# Tuning a minibinder against signal peptidase I

The starting design is a 65-residue minibinder with three helices, and it has no reliably predicted position on its target, signal peptidase I from Paenibacillus. All structures and outcomes here are computed, with nothing measured at the bench.

Target sequence: MQDHKDIDQVIALTMEKRGWIDLPAQGMSMYPFIKKGDICRFIRVEASRLKKGDILLFRAGHGHLIAHRLSRIVMNNQQPHYLCKGDTNVTYDEWISQDQIIGRLIWKNRNGRLIQFTNLASSTWGWAILTLPQLSRLVQFYLVRSKLAKS

Starting design: SRQARIRRIRDAFKRFYDRASDGENDGEYLRAVRVFLDKLEERLAEFSDADLERLDRIISRHRRQ

The predicted pose of the binder on its target:
């Protein structure tokens, strides 16, 4: 959709100009860690500070911005490449390069409560999702069942 | 005007997030969107006129008044 591309471009320019942006989460690919309606802050960050478990805001190959969890960093021809996945996805995204990374999540606000991503619970969840692929499958199954129950 | 630009940008975000509501009872989501939009206006008021004009052009290039 054209509106989606325009909004994504505004987001990217705001990040470029200010170094940070707050966004309401609209997808469920990071459920339950990020729920629809959480307000998430992303900051611009140097690639050397990115690490496994970080949630990255990045430009996917078709131009849309996606926020997913960083699973792996590898060097290919002396350039870093990054592999991310949504917490509810059993499959990984396509590999991305450094220039596709817009920012990193630093905290979320849920119902007025600020939750920083350096706390123990957040770190444990990130570790579990990246080391236990069946956890992603279970969460995905729960989401599908929940949507069917609501219809 | 400057205020009109801010409102147009805010309204573009509102339309985007309204479409992301899938018709379910998302009371928490819609409240979060309202909070976000109020904060967005405050932040946009801090932008220069040049930056606001650039953002406004992006959201307006496919629409006519």
């Amino acid at each position: 959709m054209q509106d989606h591309k325009d909004i994504d471009q505004v987001i990217a320019l705001t990040m470029e100009k200010r170094g940070w942006i707050d966004l309401p989460a609209q997808g469920m690919s990071m459920y339950p860690f990020i729920k629809k309606g959480d307000i998430c802050r992303f900051i611009r960050v140097e690639a050397s500070r990115l690490k496994k478990g970080d949630i990255l805001l990045f430009r996917a190959g078709h131009g849309h911005l996606i926020a997913h969890r960083l699973s792996r960093i590898v060097m290919n021809n002396q350039q870093p490449h990054y592999l991310c996945k949504g917490d509810t996805n059993v499959t990984y995204d396509e590999w991305i390069s450094q220039d596709q990374i817009i920012g990193r999540l630093i905290w979320k606000n849920r119902n007025g409560r600020l939750i920083q991503f350096t706390n123990l619970a957040s770190s444990t969840w990130g570790w579990a999702i990246l080391t236990l692929p069946q956890l992603s499958r279970l969460v995905q199954f729960y989401l599908v069942r929940s949507k069917l129950a609501k219809s | 005007s400057r205020q009109a630009r801010i409102r147009r940008i805010r309204d573009a975000f509102k339309r985007f997030y309204d479409r992301a509501s899938d018709g379910e009872n998302d009371g928490e989501y819609l409240r979060a969107v309202r909070v976000f939009l109020d904060k967005l206006e405050e932040r946009l008021a801090e932008f220069s006129d040049a930056d606001l004009e650039r953002l406004d052009r992006i959201i307006s290039r496919h629409r006519r008044q």

Each design mutates the highest-ranked sequence so far, called the parent, and is compared with it.

## 1. D26Q and E28T

With D26Q and E28T, the design ranks far higher and becomes the parent. The binder now has a defined pose, although the mutated residues do little to explain why. Its loop residue Gln26 makes no consistent target contact, and Thr28, in helix 2, only grazes the target's Asn111.

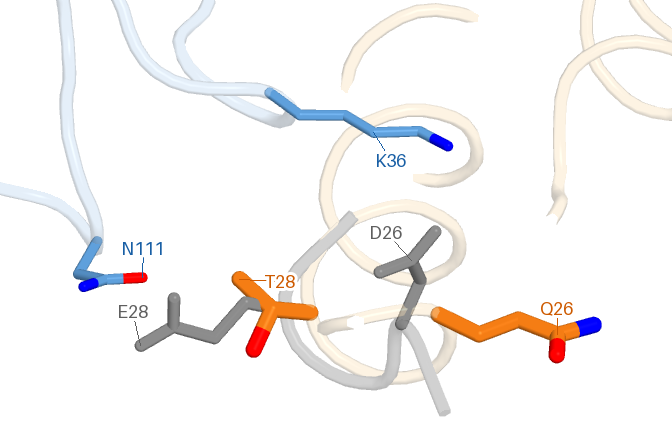
D26Q and E28T, with old side chains in gray, new ones in orange, and target residues Lys36 and Asn111 in blue. These views use one predicted model apiece and draw its polar contacts as dashes; a bond that most other predictions lack is treated as absent in the text.

## 2. A32I

A32I is predicted to be very damaging. In the parent, Ala32 of helix 2 rests against the target's Gly37 and Ile39, but with isoleucine the binder's placement becomes uncertain. Glycine lets a neighboring helix come very close, so there is probably little room for a branched side chain.

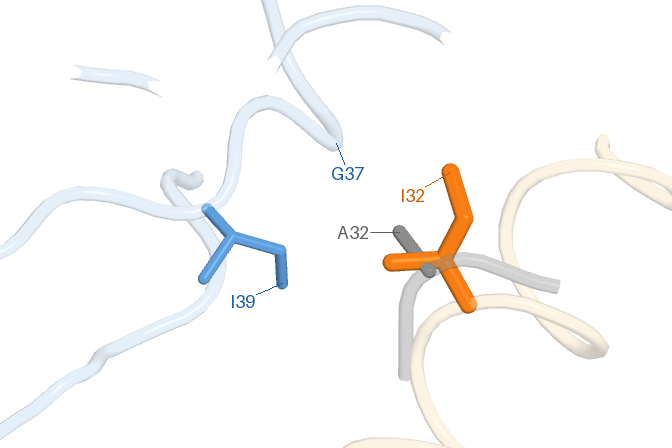
A32I beside the target's Gly37 and Ile39.

## 3. A32T and D51Q

Pairing A32T with D51Q ranks far lower, and no dependable pose emerges. Threonine, branched like isoleucine, may also crowd the target's Gly37. In helix 3, glutamine removes the charge with which Asp51 forms a salt bridge to the target's Lys17. Either mutation could be responsible.

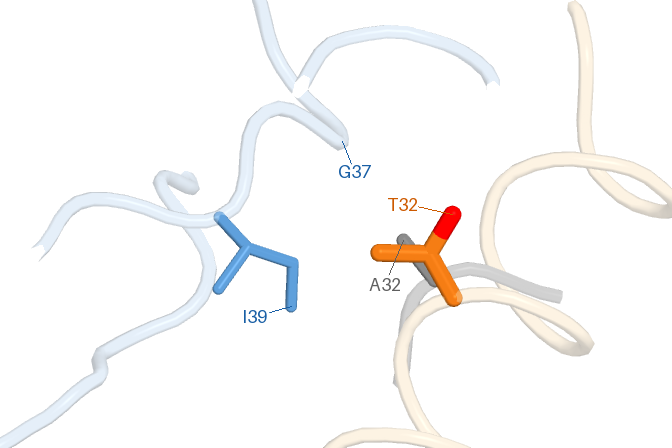
A32T with target residues Gly37 and Ile39.

## 4. F36W

F36W ranks higher and is carried forward. Phe36, in helix 2, lies against the target's strand residues Asp22, Leu23 and Pro24. Tryptophan covers Asp22, Pro24 and Ile39, and adds a hydrogen bond to the Asp22 backbone. Its larger ring and NH donor plausibly suit an exposed strand. Elsewhere, the binder's Ala32 and Val35 give up contact with Ile39, while its Arg43 gains a backbone hydrogen bond with the target's Arg18.

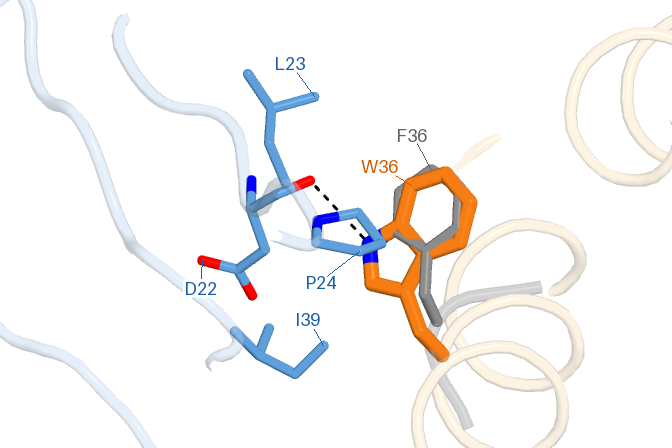
F36W among target residues Asp22, Leu23, Pro24 and Ile39.

## 5. R19I and F47E

Together, R19I and F47E are predicted to do considerable damage. In helix 1, Ile19 cannot replace Arg19's salt bridge to the target's Asp3. The binder's loop residue Phe47 leans on the target's Thr14 and Arg18, whereas glutamate scarcely reaches Arg18 despite its complementary charge. The pose also moves, costing the binder its Arg43 backbone hydrogen bond and Leu55's contact with the target's Leu13.

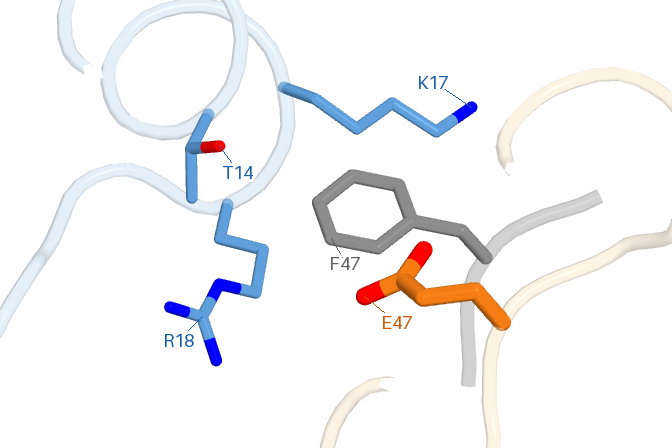
F47E near the target's Thr14, Lys17 and Arg18.

## 6. D22Y and L55T

The design carrying D22Y and L55T ranks far below the parent. The binder's Asp22 only brushes the target's Lys36, and tyrosine gains a backbone hydrogen bond there. In helix 3, however, Leu55 spans the target's Val10 and Leu13, while the smaller, more polar threonine reaches only Val10. The binder's Phe47 packing and Arg43 backbone bond also disappear, and these losses may outweigh the gain.

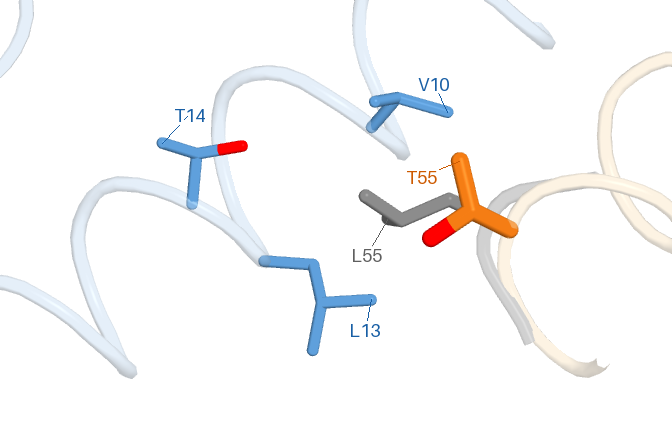
L55T opposite target residues Val10, Leu13 and Thr14.

## 7. I58Y

I58Y drops the ranking sharply. Ile58 of helix 3 nestles among Asp6, Gln9 and Val10 on the target's helix. A long aromatic side chain may not fit between the two helices, which would explain why this variant has no settled placement.

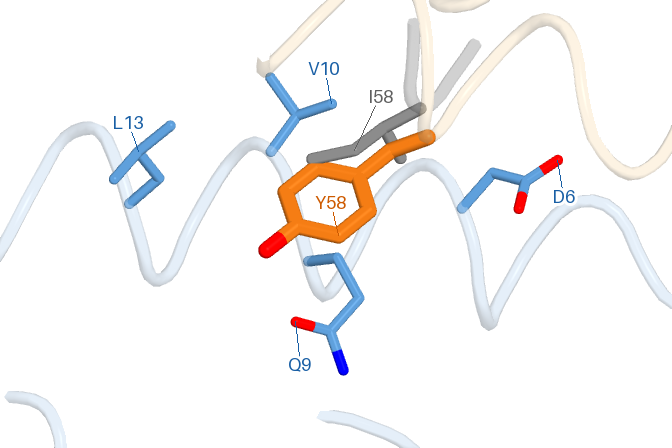
I58Y with the target's Asp6, Gln9, Val10 and Leu13.

## 8. D51Y and L55I

D51Y with L55I is predicted to be strongly damaging. The binder's Tyr51 still touches the target's Lys17 and hydrogen-bonds to the backbone of Leu13 and Thr14, but the salt bridge is gone. Its Ile55, like threonine earlier, keeps Val10 and loses Leu13, suggesting that shape matters as well as hydrophobicity. The binder's Phe47 also leaves Thr14, and its Arg43 trades the backbone bond for a salt bridge to the target's Asp22.

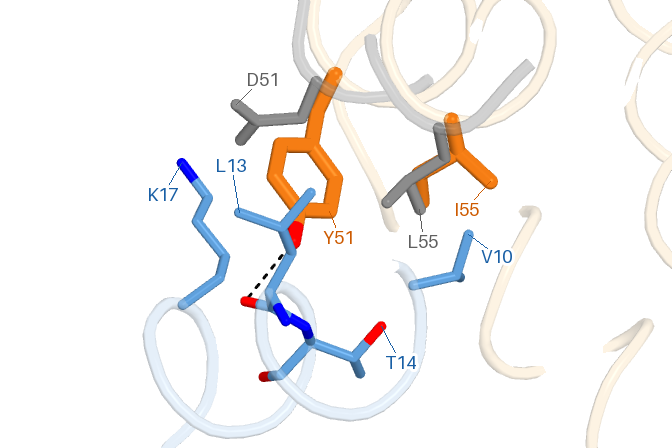
D51Y and L55I alongside target residues Val10, Leu13, Thr14 and Lys17.

## 9. F16Y and E24L

F16Y and E24L are predicted to be tolerated, ranking about level with the parent, which stays. In helix 1, Tyr16 retains phenylalanine's contacts with the target's His4, Ile7 and Gln26, and adds a hydrogen bond to that glutamine. Binder loop position 24 swaps a faint contact with the target's Lys150 for packing against Lys147. The extra contacts bring no evident net benefit.

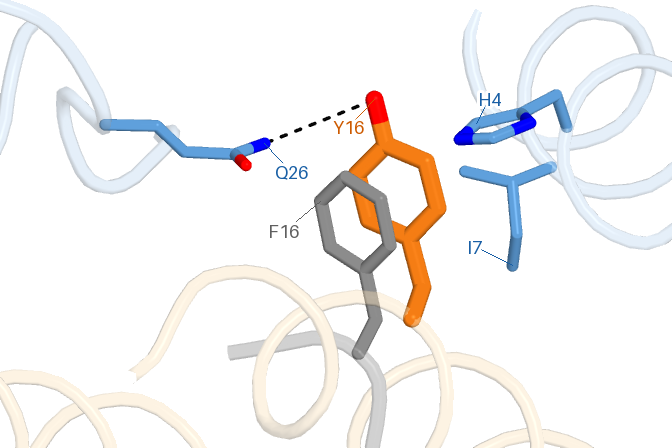
F16Y with the target's His4, Ile7 and Gln26.

## 10. S21A and Q26D

S21A plus Q26D is predicted to be advantageous, and both mutations are kept. Binder position 21 skims the target's Lys36 as either serine or alanine, while the restored Asp26 forms a salt bridge to that lysine where glutamine made no lasting contact. The binder's Ile58 also reaches the target's Leu13, and its His62 hydrogen-bonds to the target's Asp3. The salt bridge is a plausible contributor, and the reversal hints that E28T drove the gain in design 1.

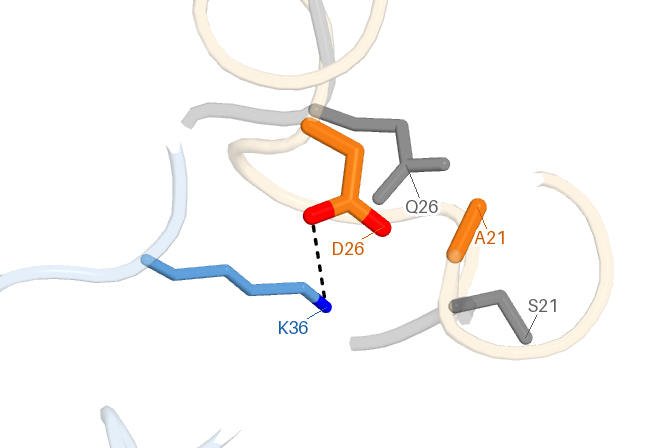
S21A and Q26D around the target's Lys36.

## 11. D22K and H62F

Combining D22K and H62F ranks far lower, leaving the pose unresolved. His62, in helix 3, hydrogen-bonds to the target's Asp3 and Asp6, which a phenylalanine side chain cannot do. The binder's Asp22 lies just within reach of the target's Lys36 and Lys150, so a lysine there may add repulsion.

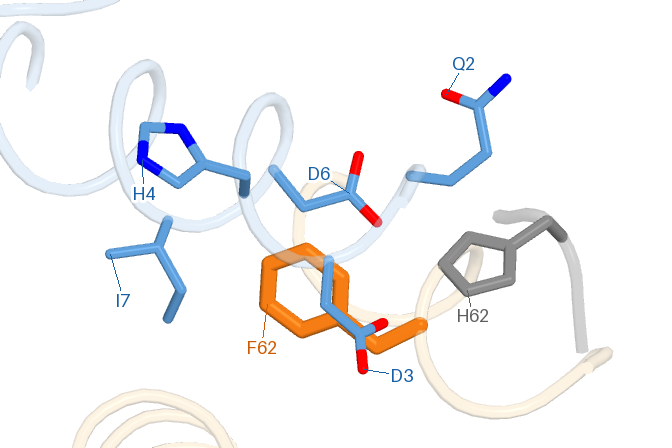
H62F laid onto the parent's pose, near target residues Asp3, His4, Asp6 and Ile7.

## 12. R54W and I59R

A steep fall in rank follows R54W and I59R. The binder's Arg54 lies against the target's Leu13, close to the like-charged Lys17, and its Ile59 lightly touches the target's Asp6 and Val10. The variant cannot be placed reliably. Any relief from repulsion may be outweighed by tryptophan's bulk or by a new charge beside nonpolar Val10.

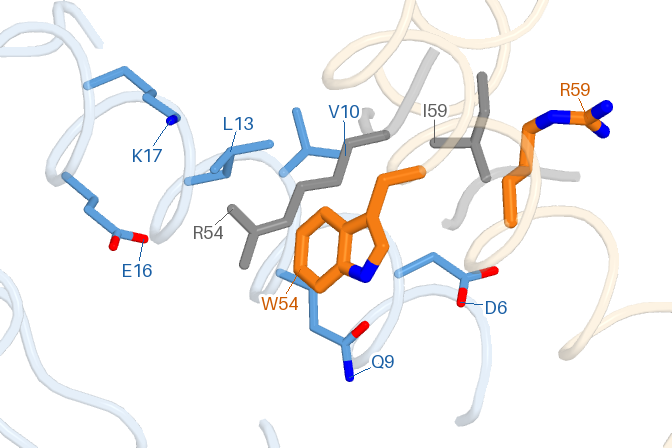
R54W and I59R facing target residues including Asp6, Val10, Leu13 and Lys17.

## 13. F16K and Y29M

F16K and Y29M are predicted to be highly damaging as a pair, and yield no clear pose. The binder loses two rings: Phe16 against the target's His4, Ile7 and Gln26, and Tyr29 of helix 2 against the target's Gln26, Lys36 and Gly37. Flexible side chains probably replace these flat surfaces poorly, consistent with tyrosine being tolerated at position 16.

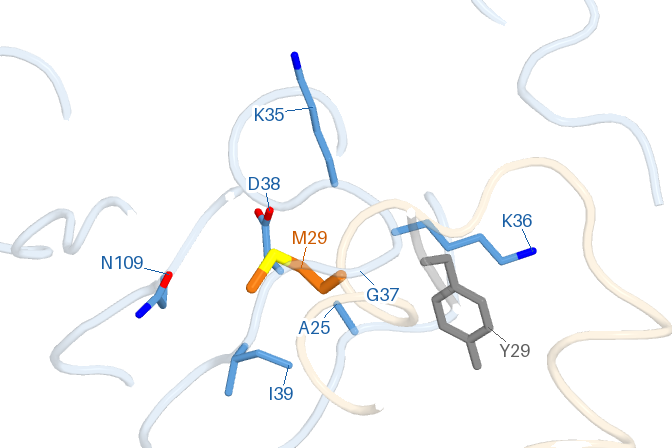
Y29M overlaid on the parent's pose, with target residues including Ala25, Lys36 and Gly37.

## 14. E46R

On its own, E46R ranks far lower. Glu46, at the end of helix 2, forms a salt bridge with the target's Arg18. Reversing the charge likely turns attraction into repulsion, and the binder no longer docks convincingly.

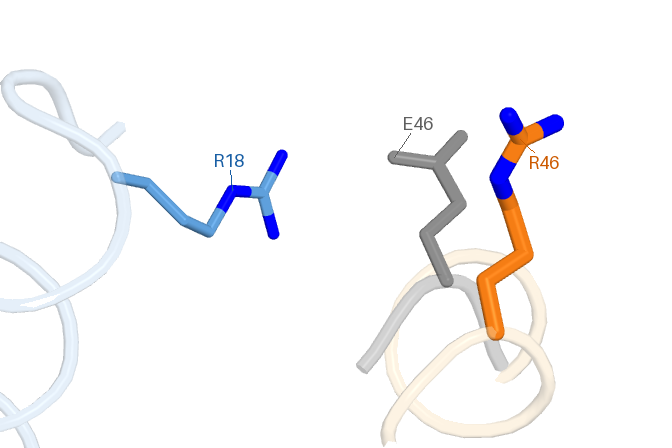
E46R beside the target's Arg18.

## 15. R19E

R19E is predicted to be severely damaging. The binder's Arg19 lies against the target's Asp3 and pairs with its charge, whereas glutamate would bring two acids together, and the pose becomes uncertain. Along with design 5, this suggests that a positive charge is valuable here.

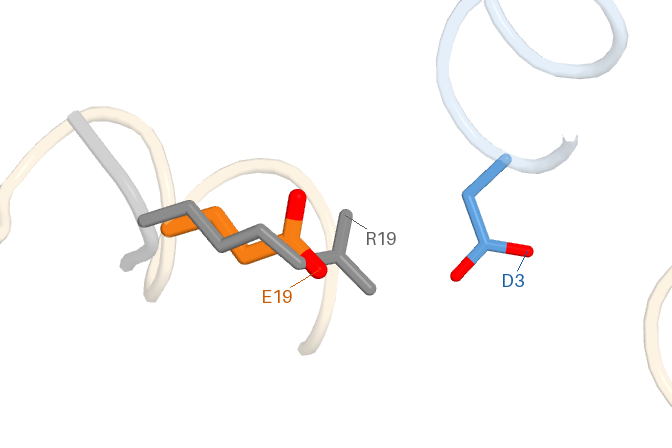
R19E placed on the parent's pose, next to the target's Asp3.

## 16. Y17V and Y29T

With Y17V and Y29T, the design ranks much lower and lacks a trustworthy pose. The binder's Tyr17 covers the target's Pro24 and Gln26, and its Tyr29 covers the target's Gln26, Lys36 and Gly37. Short, branched replacements probably cannot span this surface, though their separate effects are unknown.

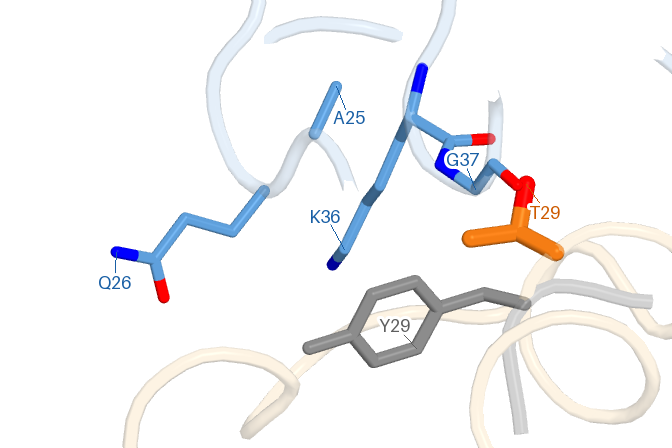
Y29T laid onto the parent's pose, with the target's Ala25, Gln26, Lys36 and Gly37.

## 17. D26E and W36L

D26E and W36L together rank far below the parent, with no well-defined placement. Glutamate keeps the charge that the binder's Asp26 offers the target's Lys36, but changes its reach. Leucine lacks both the broad ring that Trp36 lays on the target's strands and its hydrogen-bond donor. That looks like the greater loss, but the pair does not isolate it.

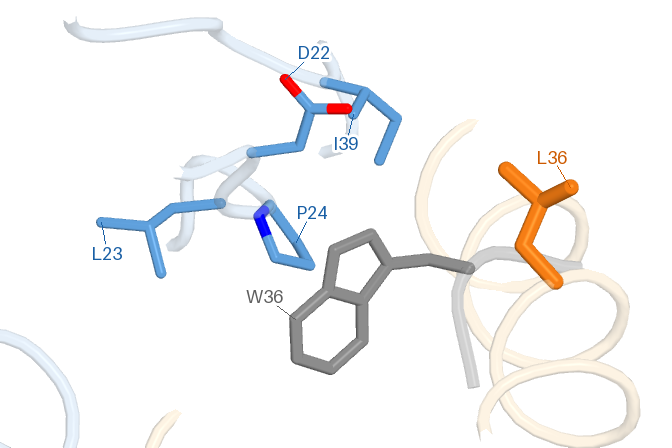
W36L overlaid on the parent's pose, among target residues Asp22, Leu23, Pro24 and Ile39.

## 18. L55M and I59L

L55M and I59L rank higher, giving a new parent. The binder's Met55 preserves leucine's contacts with the target's Val10 and Leu13. Its Leu59 settles against the target's Asp6, Ile7 and Val10, where isoleucine made only glancing contact. Side chains without a branch near the backbone may fit this helix better, even though the binder's Arg19 and Ile58 lose their packing against Asp3 and Leu13, respectively.

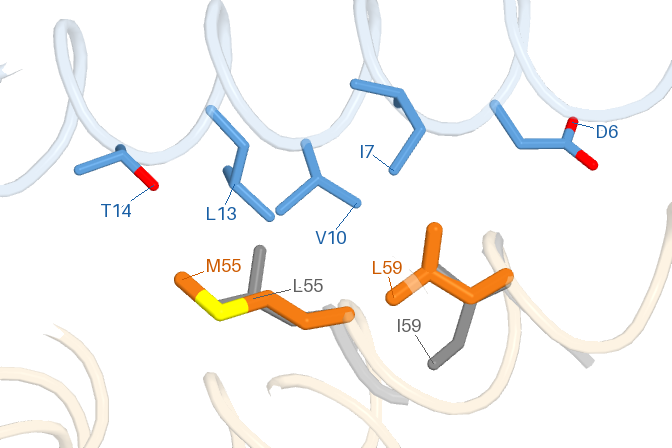
L55M and I59L along target residues Asp6, Ile7, Val10, Leu13 and Thr14.

## 19. F13K and R43M

F13K with R43M is predicted to be very damaging, and the binder's position is left in doubt. Phe13 of helix 1 sits on the target's Ile7, Val10 and Ile11, a nonpolar patch likely to disfavor lysine. The binder's Arg43 rests on the target's Trp20 and forms a salt bridge with its Asp22. Methionine forfeits that bridge, although it avoids the like charge of the target's Arg41.

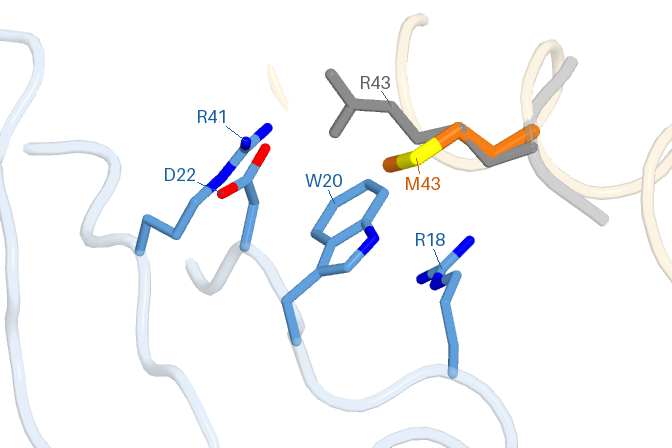
R43M placed on the parent's pose, with the target's Arg18, Trp20, Asp22 and Arg41.

## What this target wants

Design 18 is the best overall, ranking far above the start with a confidently predicted interface. It carries S21A, E28T, F36W, L55M and I59L.

Final design: SRQARIRRIRDAFKRFYDRAADGENDGTYLRAVRVWLDKLEERLAEFSDADLERMDRILSRHRRQ

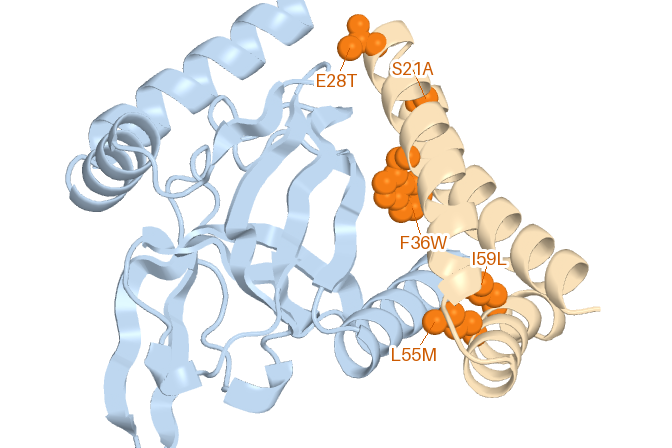
The final complex, with the target in pale blue, the binder in pale orange, and side chains that differ from the start as orange spheres.

The predictions favor hydrophobic cover for the target's helix around Ile7, Val10, Ile11 and Leu13, supplied by the binder's Phe13, Met55, Ile58 and Leu59, with phenylalanine or tyrosine at position 16. Against the target's strands and loops, they favor the binder's aromatic Tyr17, Tyr29 and Trp36, the last also supplying a hydrogen bond, and a small alanine at position 32.

Around this core, the preferred designs match charges. The binder's Arg19 and Arg43 suit the target's Asp3 and Asp22, while its Asp26, Glu46 and Asp51 suit the target's Lys36, Arg18 and Lys17. The binder's Arg61 and His62 add polar contacts with the target's Asp6 and Asp3.

The clearest things to avoid, each predicted from a single mutation, are extra bulk at binder positions 32 and 58 and charge reversal at 19 and 46. Paired mutations also argue, less directly, against removing the interface's aromatic rings or putting threonine or isoleucine at position 55.